Client: The target is a BrnT family toxin from unclassified Demerecviridae: MTEARLLANGDIELGQYCLSPHALQRFVERTGQPLEEIFDAIQDAHVDWDYPVKGEADHYAIRSGQMVFICKCVGAMHHIKTAVIAKAKKRRKKA

The starting design is a 63-residue minibinder: MIKKLIAILELLAEALKILYRLYEESEDNSEYYKGQIEAIAKLYRQVEKQLEEAKKQQQQQQQ

Folding the sequences together gives this model.
């Protein structure tokens, strides 16, 4: 959390990631998690190459426990676009 | 926990200062910045409640 900074446009920077205030508010509403848990999850997250990201080449997922964040790489910045709660880490089904 | 919540409140307060300045300077994007300000205000109130709860719990355990 001590790594959080503000950008000149009002977005919040967490290490290599950034997100808008509106995105943060949506994440709290959608996940039901307190804001500090969301910050911790982003800081602890690891890339999840196995998580399906809908057909967009410059988007990827990061995961911390039950929280998955969809990110977009724009130049050197990694923008967190959305958050999803997985109930528990579900094993992929063979289909 | 309490130190982390205070740091978050400080971050949100700084974000409000930036967003109010952008809102005042904006001619075409004022609704965008107003929406961002409202988002931060909601988050601020939520963290304030969380901080108050954490302080009560810490005070009870320090007896």
């Amino acid at each position: 959390m001590t790594e959080a900074r503000l950008l000149a446009n009002g977005d919040i920077e967490l290490g290599q990631y950034c997100l808008s205030p509106h995105a943060l508010q949506r994440f709290v509403e959608r996940t039901g998690q307190p804001l500090e848990e969301i910050f911790d999850a982003i800081q602890d997250a690891h890339v999840d190459w196995d998580y399906p990201v809908k057909g967009e080449a410059d988007h990827y997922a990061i995961r911390s426990g039950q929280m998955v964040f969809i990110c977009k790489c724009v130049g050197a910045m990694h923008h967190i676009k959305t958050a999803v709660i997985a109930k528990a880490k579900k094993r992929r089904k063979k289909a | 926990m309490i130190k982390k919540l205070i740091a978050i409140l400080e971050l949100l307060a700084e974000a409000l200062k930036i967003l109010y300045r952008l809102y005042e300077e904006s001619e075409d994007n004022s609704e965008y910045y107003k929406g961002q300000i409202e988002a931060i205000a909601k988050l601020y109130r939520q963290v304030e409640k969380q901080l108050e709860e954490a302080k009560k719990q810490q005070q009870q355990q320090q007896q």

Where do they meet?

Consultant: The binder's first helix lies against the target's Leu6, Leu35 and Phe39, reaching Asp40 at one end and Asn9 and Gly10 at the other. Its second helix covers the target's Pro21, His22, Leu24, Gln25 and Val28, and also meets Leu35. Every structure and binding verdict here is computed from a model, and none is measured.

Client: Binder Gln36, in the second helix, rests on the target's Pro21 and His22 and hydrogen-bonds to the His22 backbone. Does Gln36 to Leu weaken or strengthen binding?

Consultant: It weakens predicted binding severely. The mutant has no reliable docked arrangement, so its contacts can't be read. Leucine's side chain cannot hydrogen-bond, which suggests the backbone bond matters. The starting design remains the incumbent, our best so far.

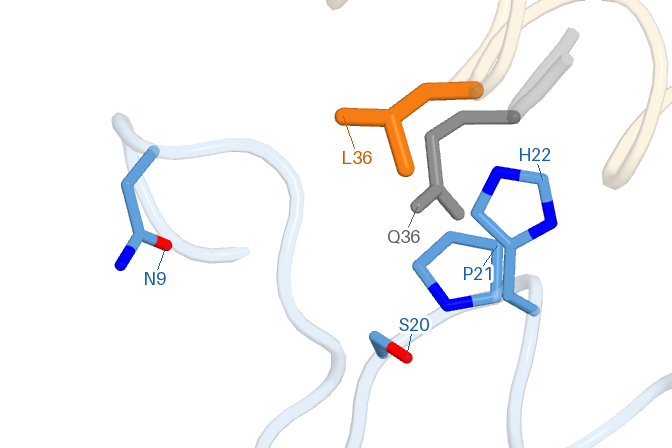
Gln36 to Leu, with the old side chain gray, the new one orange, and target Asn9, Ser20, Pro21 and His22 blue. The close-ups each come from a single predicted structure, whose polar contacts are dashed; the discussion ignores those that don't recur across predictions.

Client: Leu19, in the binder's first helix, lies against target Gly10. Does Leu19 to Asn improve binding, or is it a liability?

Consultant: It improves modelled binding, and Asn19 joins the incumbent. Asparagine keeps the contact and hydrogen-bonds to the Gly10 backbone. Glycine leaves its backbone accessible, so a hydrogen-bonding partner probably suits it better.

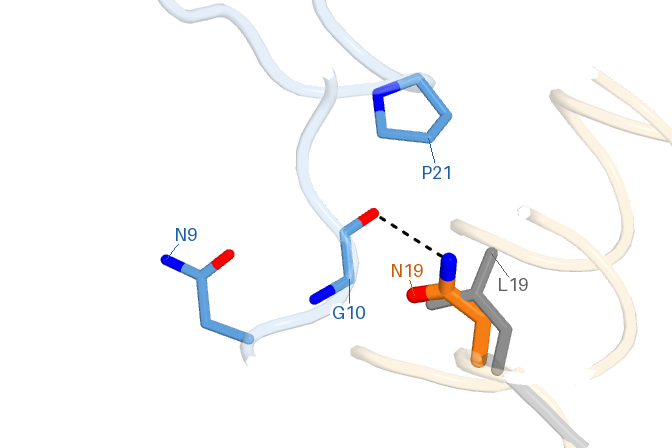
Leu19 to Asn beside target Asn9, Gly10 and Pro21.

Client: Binder Leu43, in the second helix, nestles among target Leu24, Gln25, Val28 and Leu35. Can the Leu43 to Arg mutant out-bind the incumbent?

Consultant: No, it is predicted to fall far short, with no trustworthy placement on the target. A long, charged side chain is probably too costly to bury in this largely hydrophobic patch.

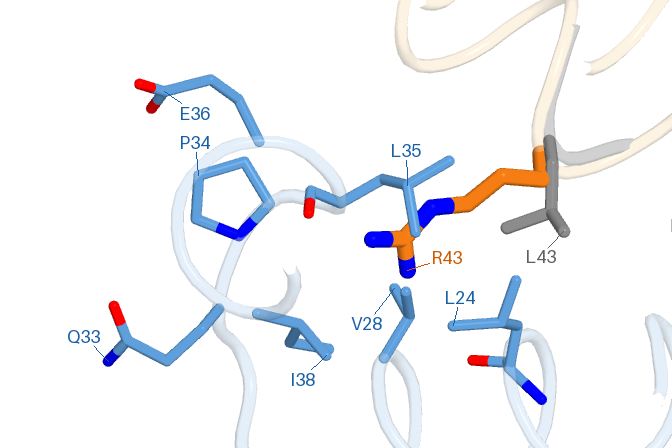
Leu43 to Arg, overlaid on the earlier design's pose, near target Leu24, Val28 and Leu35.

Client: Binder Asn19 now touches target Gly10 and bonds to its backbone. Tell me if Asn19 to Trp compromises binding.

Consultant: No, predicted binding is intact but no better, so Asn19 stays. Tryptophan also bonds to that backbone and reaches target Pro21, while binder Gln36 loses its Pro21 contact. The shared hydrogen bond may explain why such different sizes perform alike.

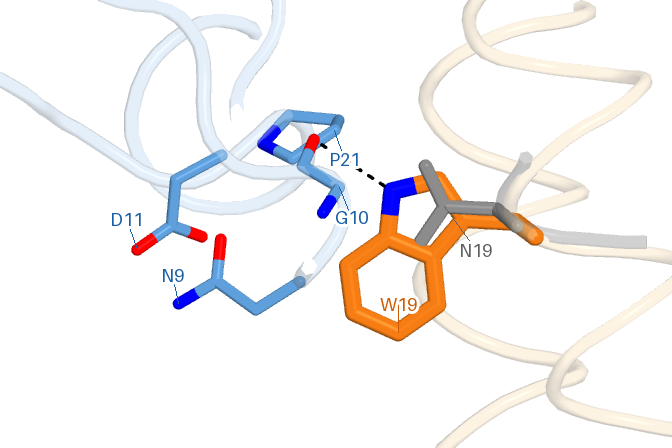
Asn19 to Trp with target Asn9, Gly10, Asp11 and Pro21.

Client: Gly35, in the binder's second helix, only grazes target His22. Say we swap Gly35 to Gln. Gain, loss, or no real change?

Consultant: A predicted gain, and Gln35 is carried forward. It settles against His22, and binder Ile8 picks up contact with target Leu35. Glutamine likely supplies surface that glycine lacks, and may steady the helix too.

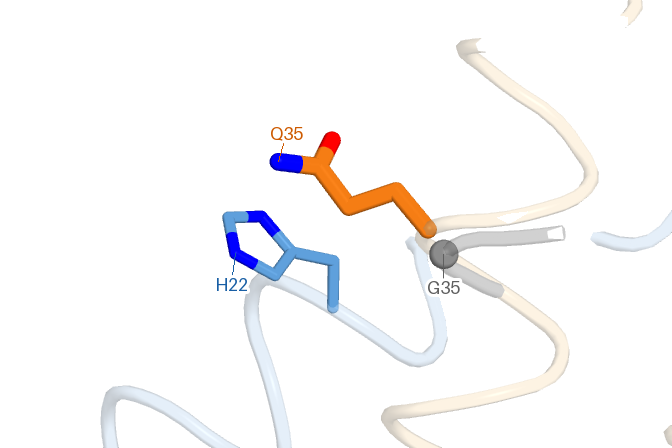
Gly35 to Gln next to target His22.

Client: The binder's own Met1, just ahead of the first helix, brushes target Glu36. Does Met1 to Tyr weaken or strengthen binding?

Consultant: It weakens it in the model, so the incumbent stands. Tyrosine both leans on Glu36 and hydrogen-bonds to it, so the contacts don't explain the loss.

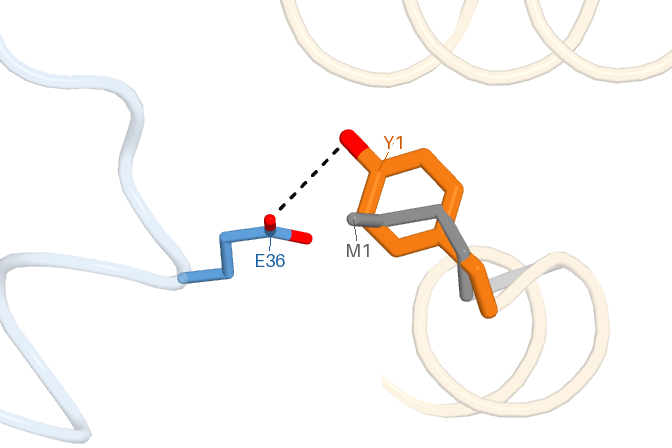
Binder Met1 to Tyr near target Glu36.

Client: Binder Gln46, in the second helix, hardly reaches target Val28. Is Gln46 to Met an improvement or a liability?

Consultant: Neither; it's computed to be neutral and isn't kept. Methionine does sit against Val28, a reasonable hydrophobic pairing, but perhaps too peripheral to matter.

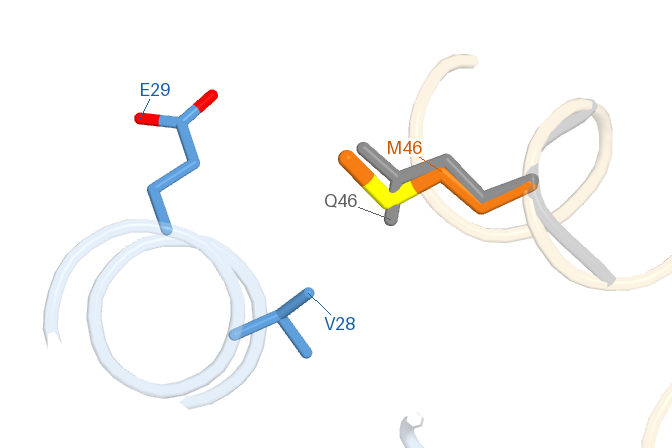
Gln46 to Met with target Val28 and Glu29.

Client: In the incumbent, binder Gln36 rests on target Pro21 and still bonds to the His22 backbone. Can the Gln36 to Arg mutant out-bind it?

Consultant: No, it falls short in the prediction, and Gln36 stays. Arginine touches target Pro21 and His22, hydrogen-bonds to the backbones of Asn9 and Gly10, and forms a salt bridge with Asp11. But the His22 backbone bond is gone, binder Gln35 comes off target His22, and binder Lys42 comes off target Gln25. The new polar contacts apparently don't repay those losses. As with leucine, the result points to the value of glutamine's particular hydrogen bond.

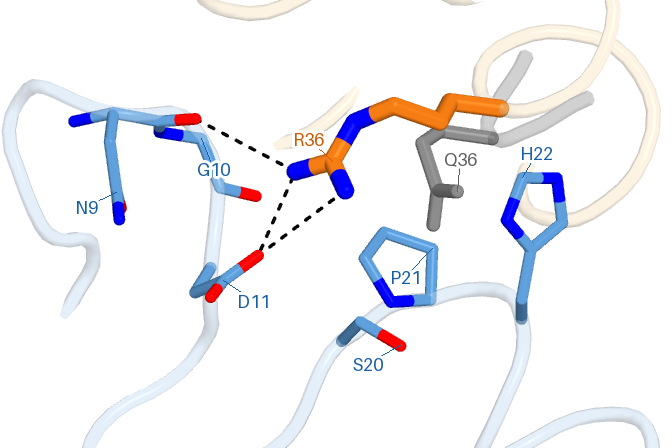
Gln36 to Arg among target Asn9, Gly10, Asp11, Pro21 and His22.

Client: Binder Leu5, in the first helix, skims target Glu36. Tell me if Leu5 to Glu compromises binding.

Consultant: No, modelled binding holds about level, and Leu5 stays. The swap puts two negative charges close together. Meanwhile, binder Lys4 gains contact with target Glu36 and binder Gln35 hydrogen-bonds to target His22, possibly offsetting the repulsion.

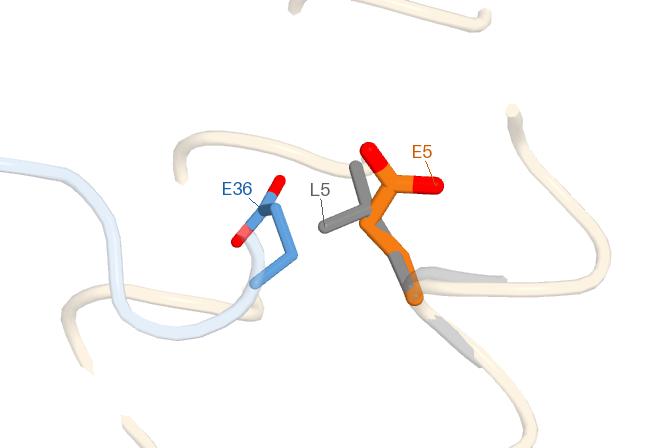
Leu5 to Glu beside target Glu36.

Client: Further along that helix, binder Ile18 sits against target Leu6. Say we put Ile18 to Ser into the binder. Gain, loss, or no real change?

Consultant: A predicted loss, so Ile18 is retained. Serine still touches Leu6, but binder Leu11, Glu14 and Ala15 all lose contact with it, and Leu11 picks up target Ile12. Isoleucine's hydrophobic bulk probably helps seat this whole stretch of helix around Leu6, which a small polar side chain does poorly.

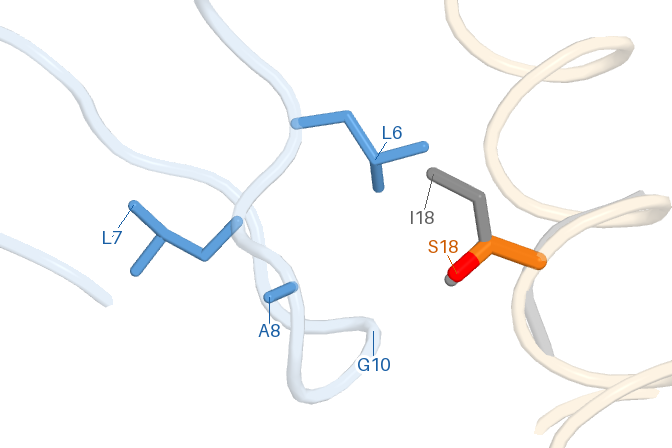
Ile18 to Ser with target Leu6, Leu7, Ala8 and Gly10.

Client: Binder Val47, in the second helix, touches target Leu35. Does Val47 to Phe weaken or strengthen binding?

Consultant: It weakens computed binding, and valine stays. The ring keeps Leu35 and adds target Pro34, but the first helix gives up contacts: binder Lys4 loses its salt bridge to target Asp40, and binder Ile8 leaves target Glu36 and Phe39. The larger side chain may act as a wedge, gaining surface locally while lifting the neighbouring helix.

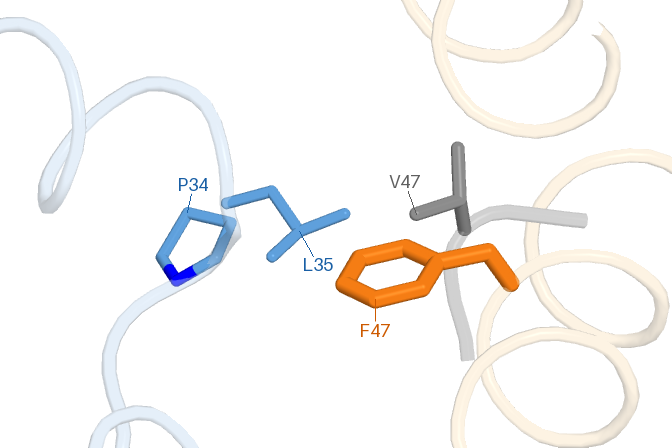
Val47 to Phe against target Pro34 and Leu35.

Client: Binder Lys42, in the second helix, lies along target Gln25. Does Lys42 to Arg improve binding, or is it a liability?

Consultant: Neither; the prediction is neutral, so the incumbent is unchanged. Arginine keeps the positive charge but only skims Gln25, while binder Gln35 gains a hydrogen bond to target His22. Either the two changes balance, or this contact with Gln25 contributes little.

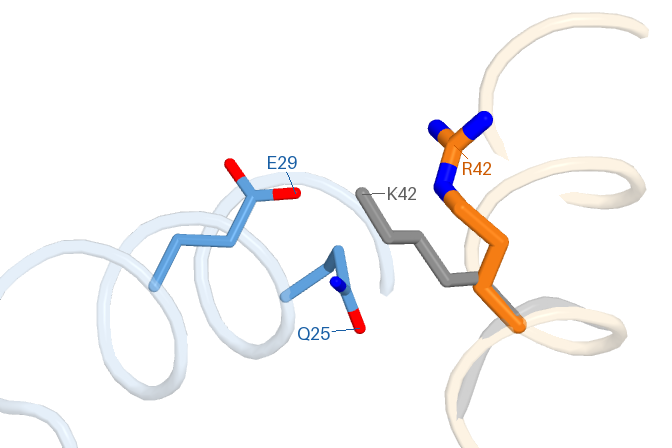
Lys42 to Arg near target Gln25 and Glu29.

Client: Binder Gln50, later in the second helix, hydrogen-bonds to target Glu36. Can the Gln50 to Glu mutant out-bind the incumbent?

Consultant: No, it ties in the model and isn't adopted. Glutamate lacks the amide that can donate a hydrogen bond to Glu36, and it makes only glancing contact with target Pro34 and Leu35. That bond seems dispensable, perhaps because it lies at the rim, where water can take its place.

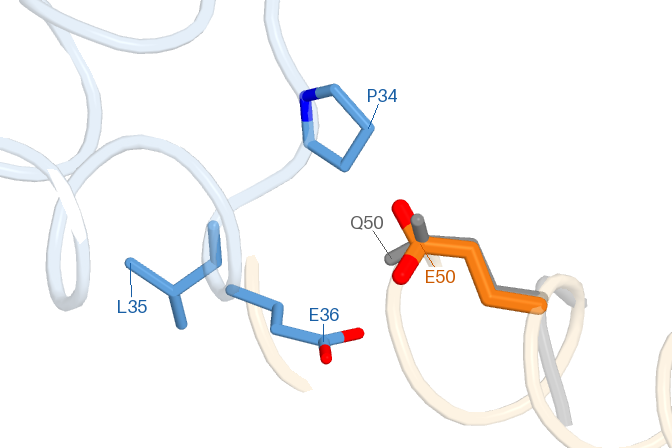
Gln50 to Glu with target Pro34, Leu35 and Glu36.

Client: Back to binder Lys42 and its contact with target Gln25. Tell me if Lys42 to Gln compromises binding.

Consultant: No, binding is expected to stay about the same, and Lys42 remains. Glutamine hydrogen-bonds to Gln25, while binder Leu43 loses touch with target Val28. Since lysine, arginine and glutamine fare alike, a positive charge appears unnecessary here.

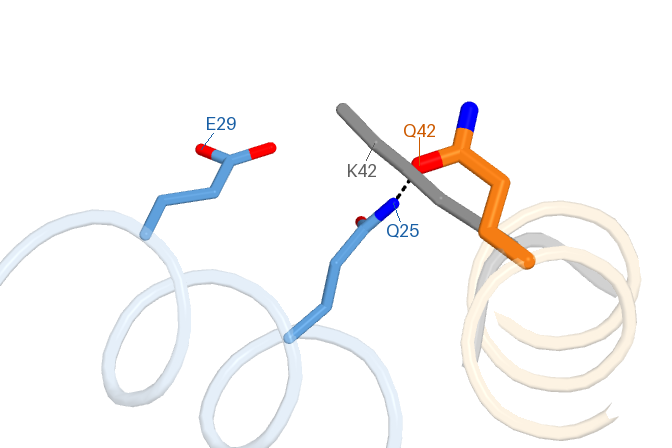
Lys42 to Gln near target Gln25 and Glu29.

Client: Binder Glu14, in the first helix, leans on target Leu6. Say we swap Glu14 to Tyr. Gain, loss, or no real change?

Consultant: No real change is predicted, so Glu14 stays. Tyrosine rests on the same leucine and finds no new partner. An aromatic ring might seem the better match for Leu6, but the nonpolar part of glutamate's side chain may already give all the cover this position can offer.

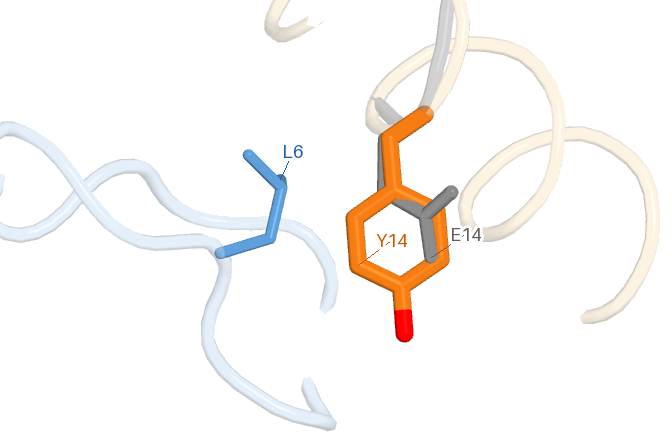
Glu14 to Tyr beside target Leu6.

Client: Binder Tyr33, in the second helix, just grazes target Asn9. Does Tyr33 to Trp weaken or strengthen binding?

Consultant: Neither; modelled binding is steady, and the swap is dropped. Tryptophan makes the same faint contact with Asn9. The position probably lies too far toward the edge for a bigger ring to add useful surface.

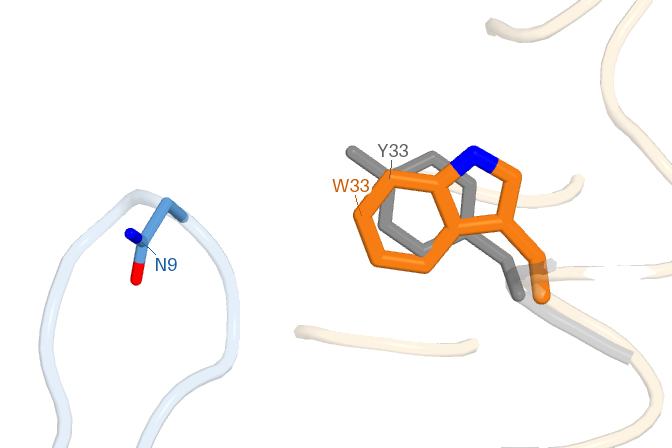
Tyr33 to Trp near target Asn9.

Client: Binder Ile40, in the second helix, sits on target Pro21. Does Ile40 to Met improve binding, or is it a liability?

Consultant: It's a major liability in the prediction, so Ile40 stays. Methionine still touches Pro21, and binder Gln35 loses its contact with target His22, which hardly explains so large a drop. One possibility is that the stiff, branched isoleucine holds a fit that flexible methionine cannot.

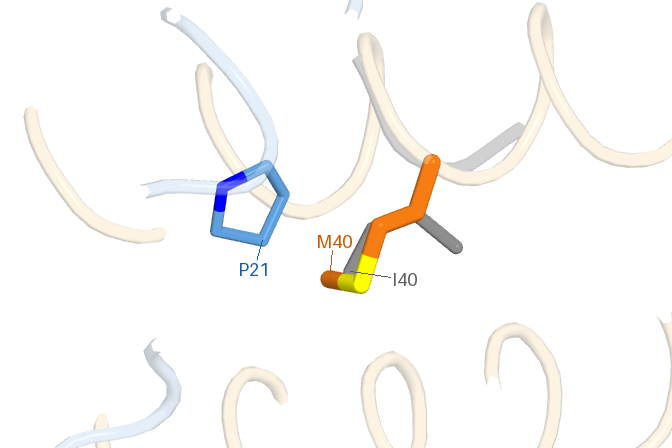
Ile40 to Met against target Pro21.

Client: Binder Met1 still only brushes target Glu36. Can the Met1 to Ser mutant out-bind the incumbent?

Consultant: Yes, it is predicted to, and it becomes the incumbent. Ser1 hydrogen-bonds to Glu36 through its own backbone, and binder Lys4 now lies against Glu36 and forms a salt bridge with it. A small side chain may let the start of the chain approach this acidic residue more closely. That would also fit the loss with bulky tyrosine, despite its hydrogen bond.

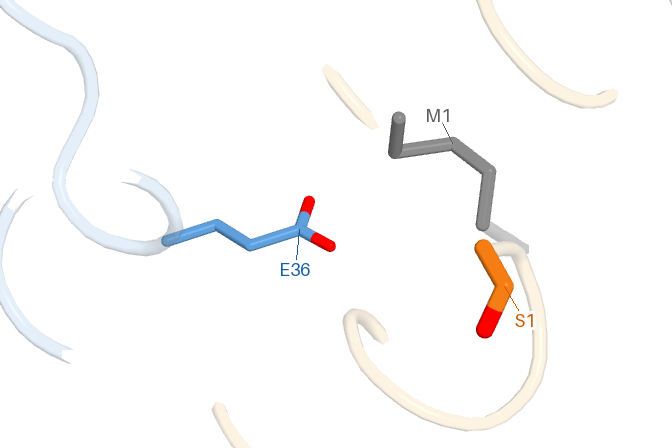
Binder Met1 to Ser near target Glu36.

Client: Which design comes out best overall?

Consultant: The one carrying Met1 to Ser, Leu19 to Asn and Gly35 to Gln. It is predicted to bind far better than the starting design, and its interface is modelled with confidence. Its sequence is: SIKKLIAILELLAEALKINYRLYEESEDNSEYYKQQIEAIAKLYRQVEKQLEEAKKQQQQQQQ

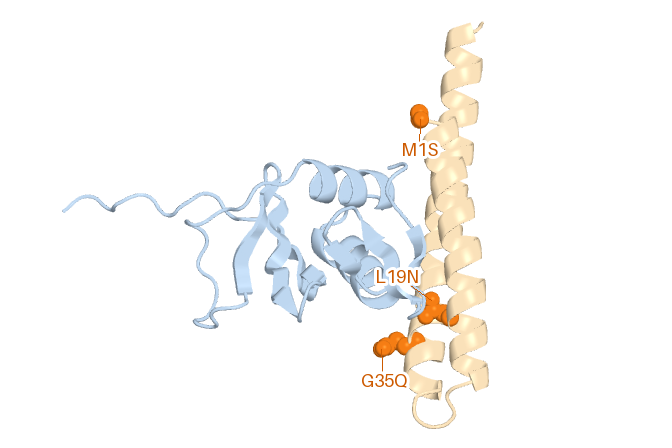
The final complex, with the target pale blue, the binder pale orange, and the changed side chains Ser1, Asn19 and Gln35 as orange spheres.

Client: So what does this target want from a binder?

Consultant: The predictions favor a closely fitted aliphatic core. On the binder's second helix, that means Ile40 on target Pro21, Leu43 among target Leu24, Val28 and Leu35, and a compact Val47 beside Leu35. On the first helix, Ile18 covers target Leu6. Binder Ile8 and Leu11 also make broad contact, though no swap tests them.

Around that core, they favor well-placed polar groups: a hydrogen-bonding side chain at binder position 19 for the target's Gly10 backbone, binder Gln36 for the target's His22 backbone, and binder Gln35 against the same histidine. A small serine suits binder position 1, with Lys4 nearby pairing with target Glu36 and Asp40. Binder positions 5, 14, 33, 42, 46 and 50 tolerate the swaps tried but gain nothing from them.

They disfavor arginine in the hydrophobic patch at binder position 43, a small polar residue at 18, aromatic bulk at 1 or 47, leucine or arginine at 36, and even the mild-looking methionine at 40. Extra contacts at one position are not expected to help when they cost established ones elsewhere.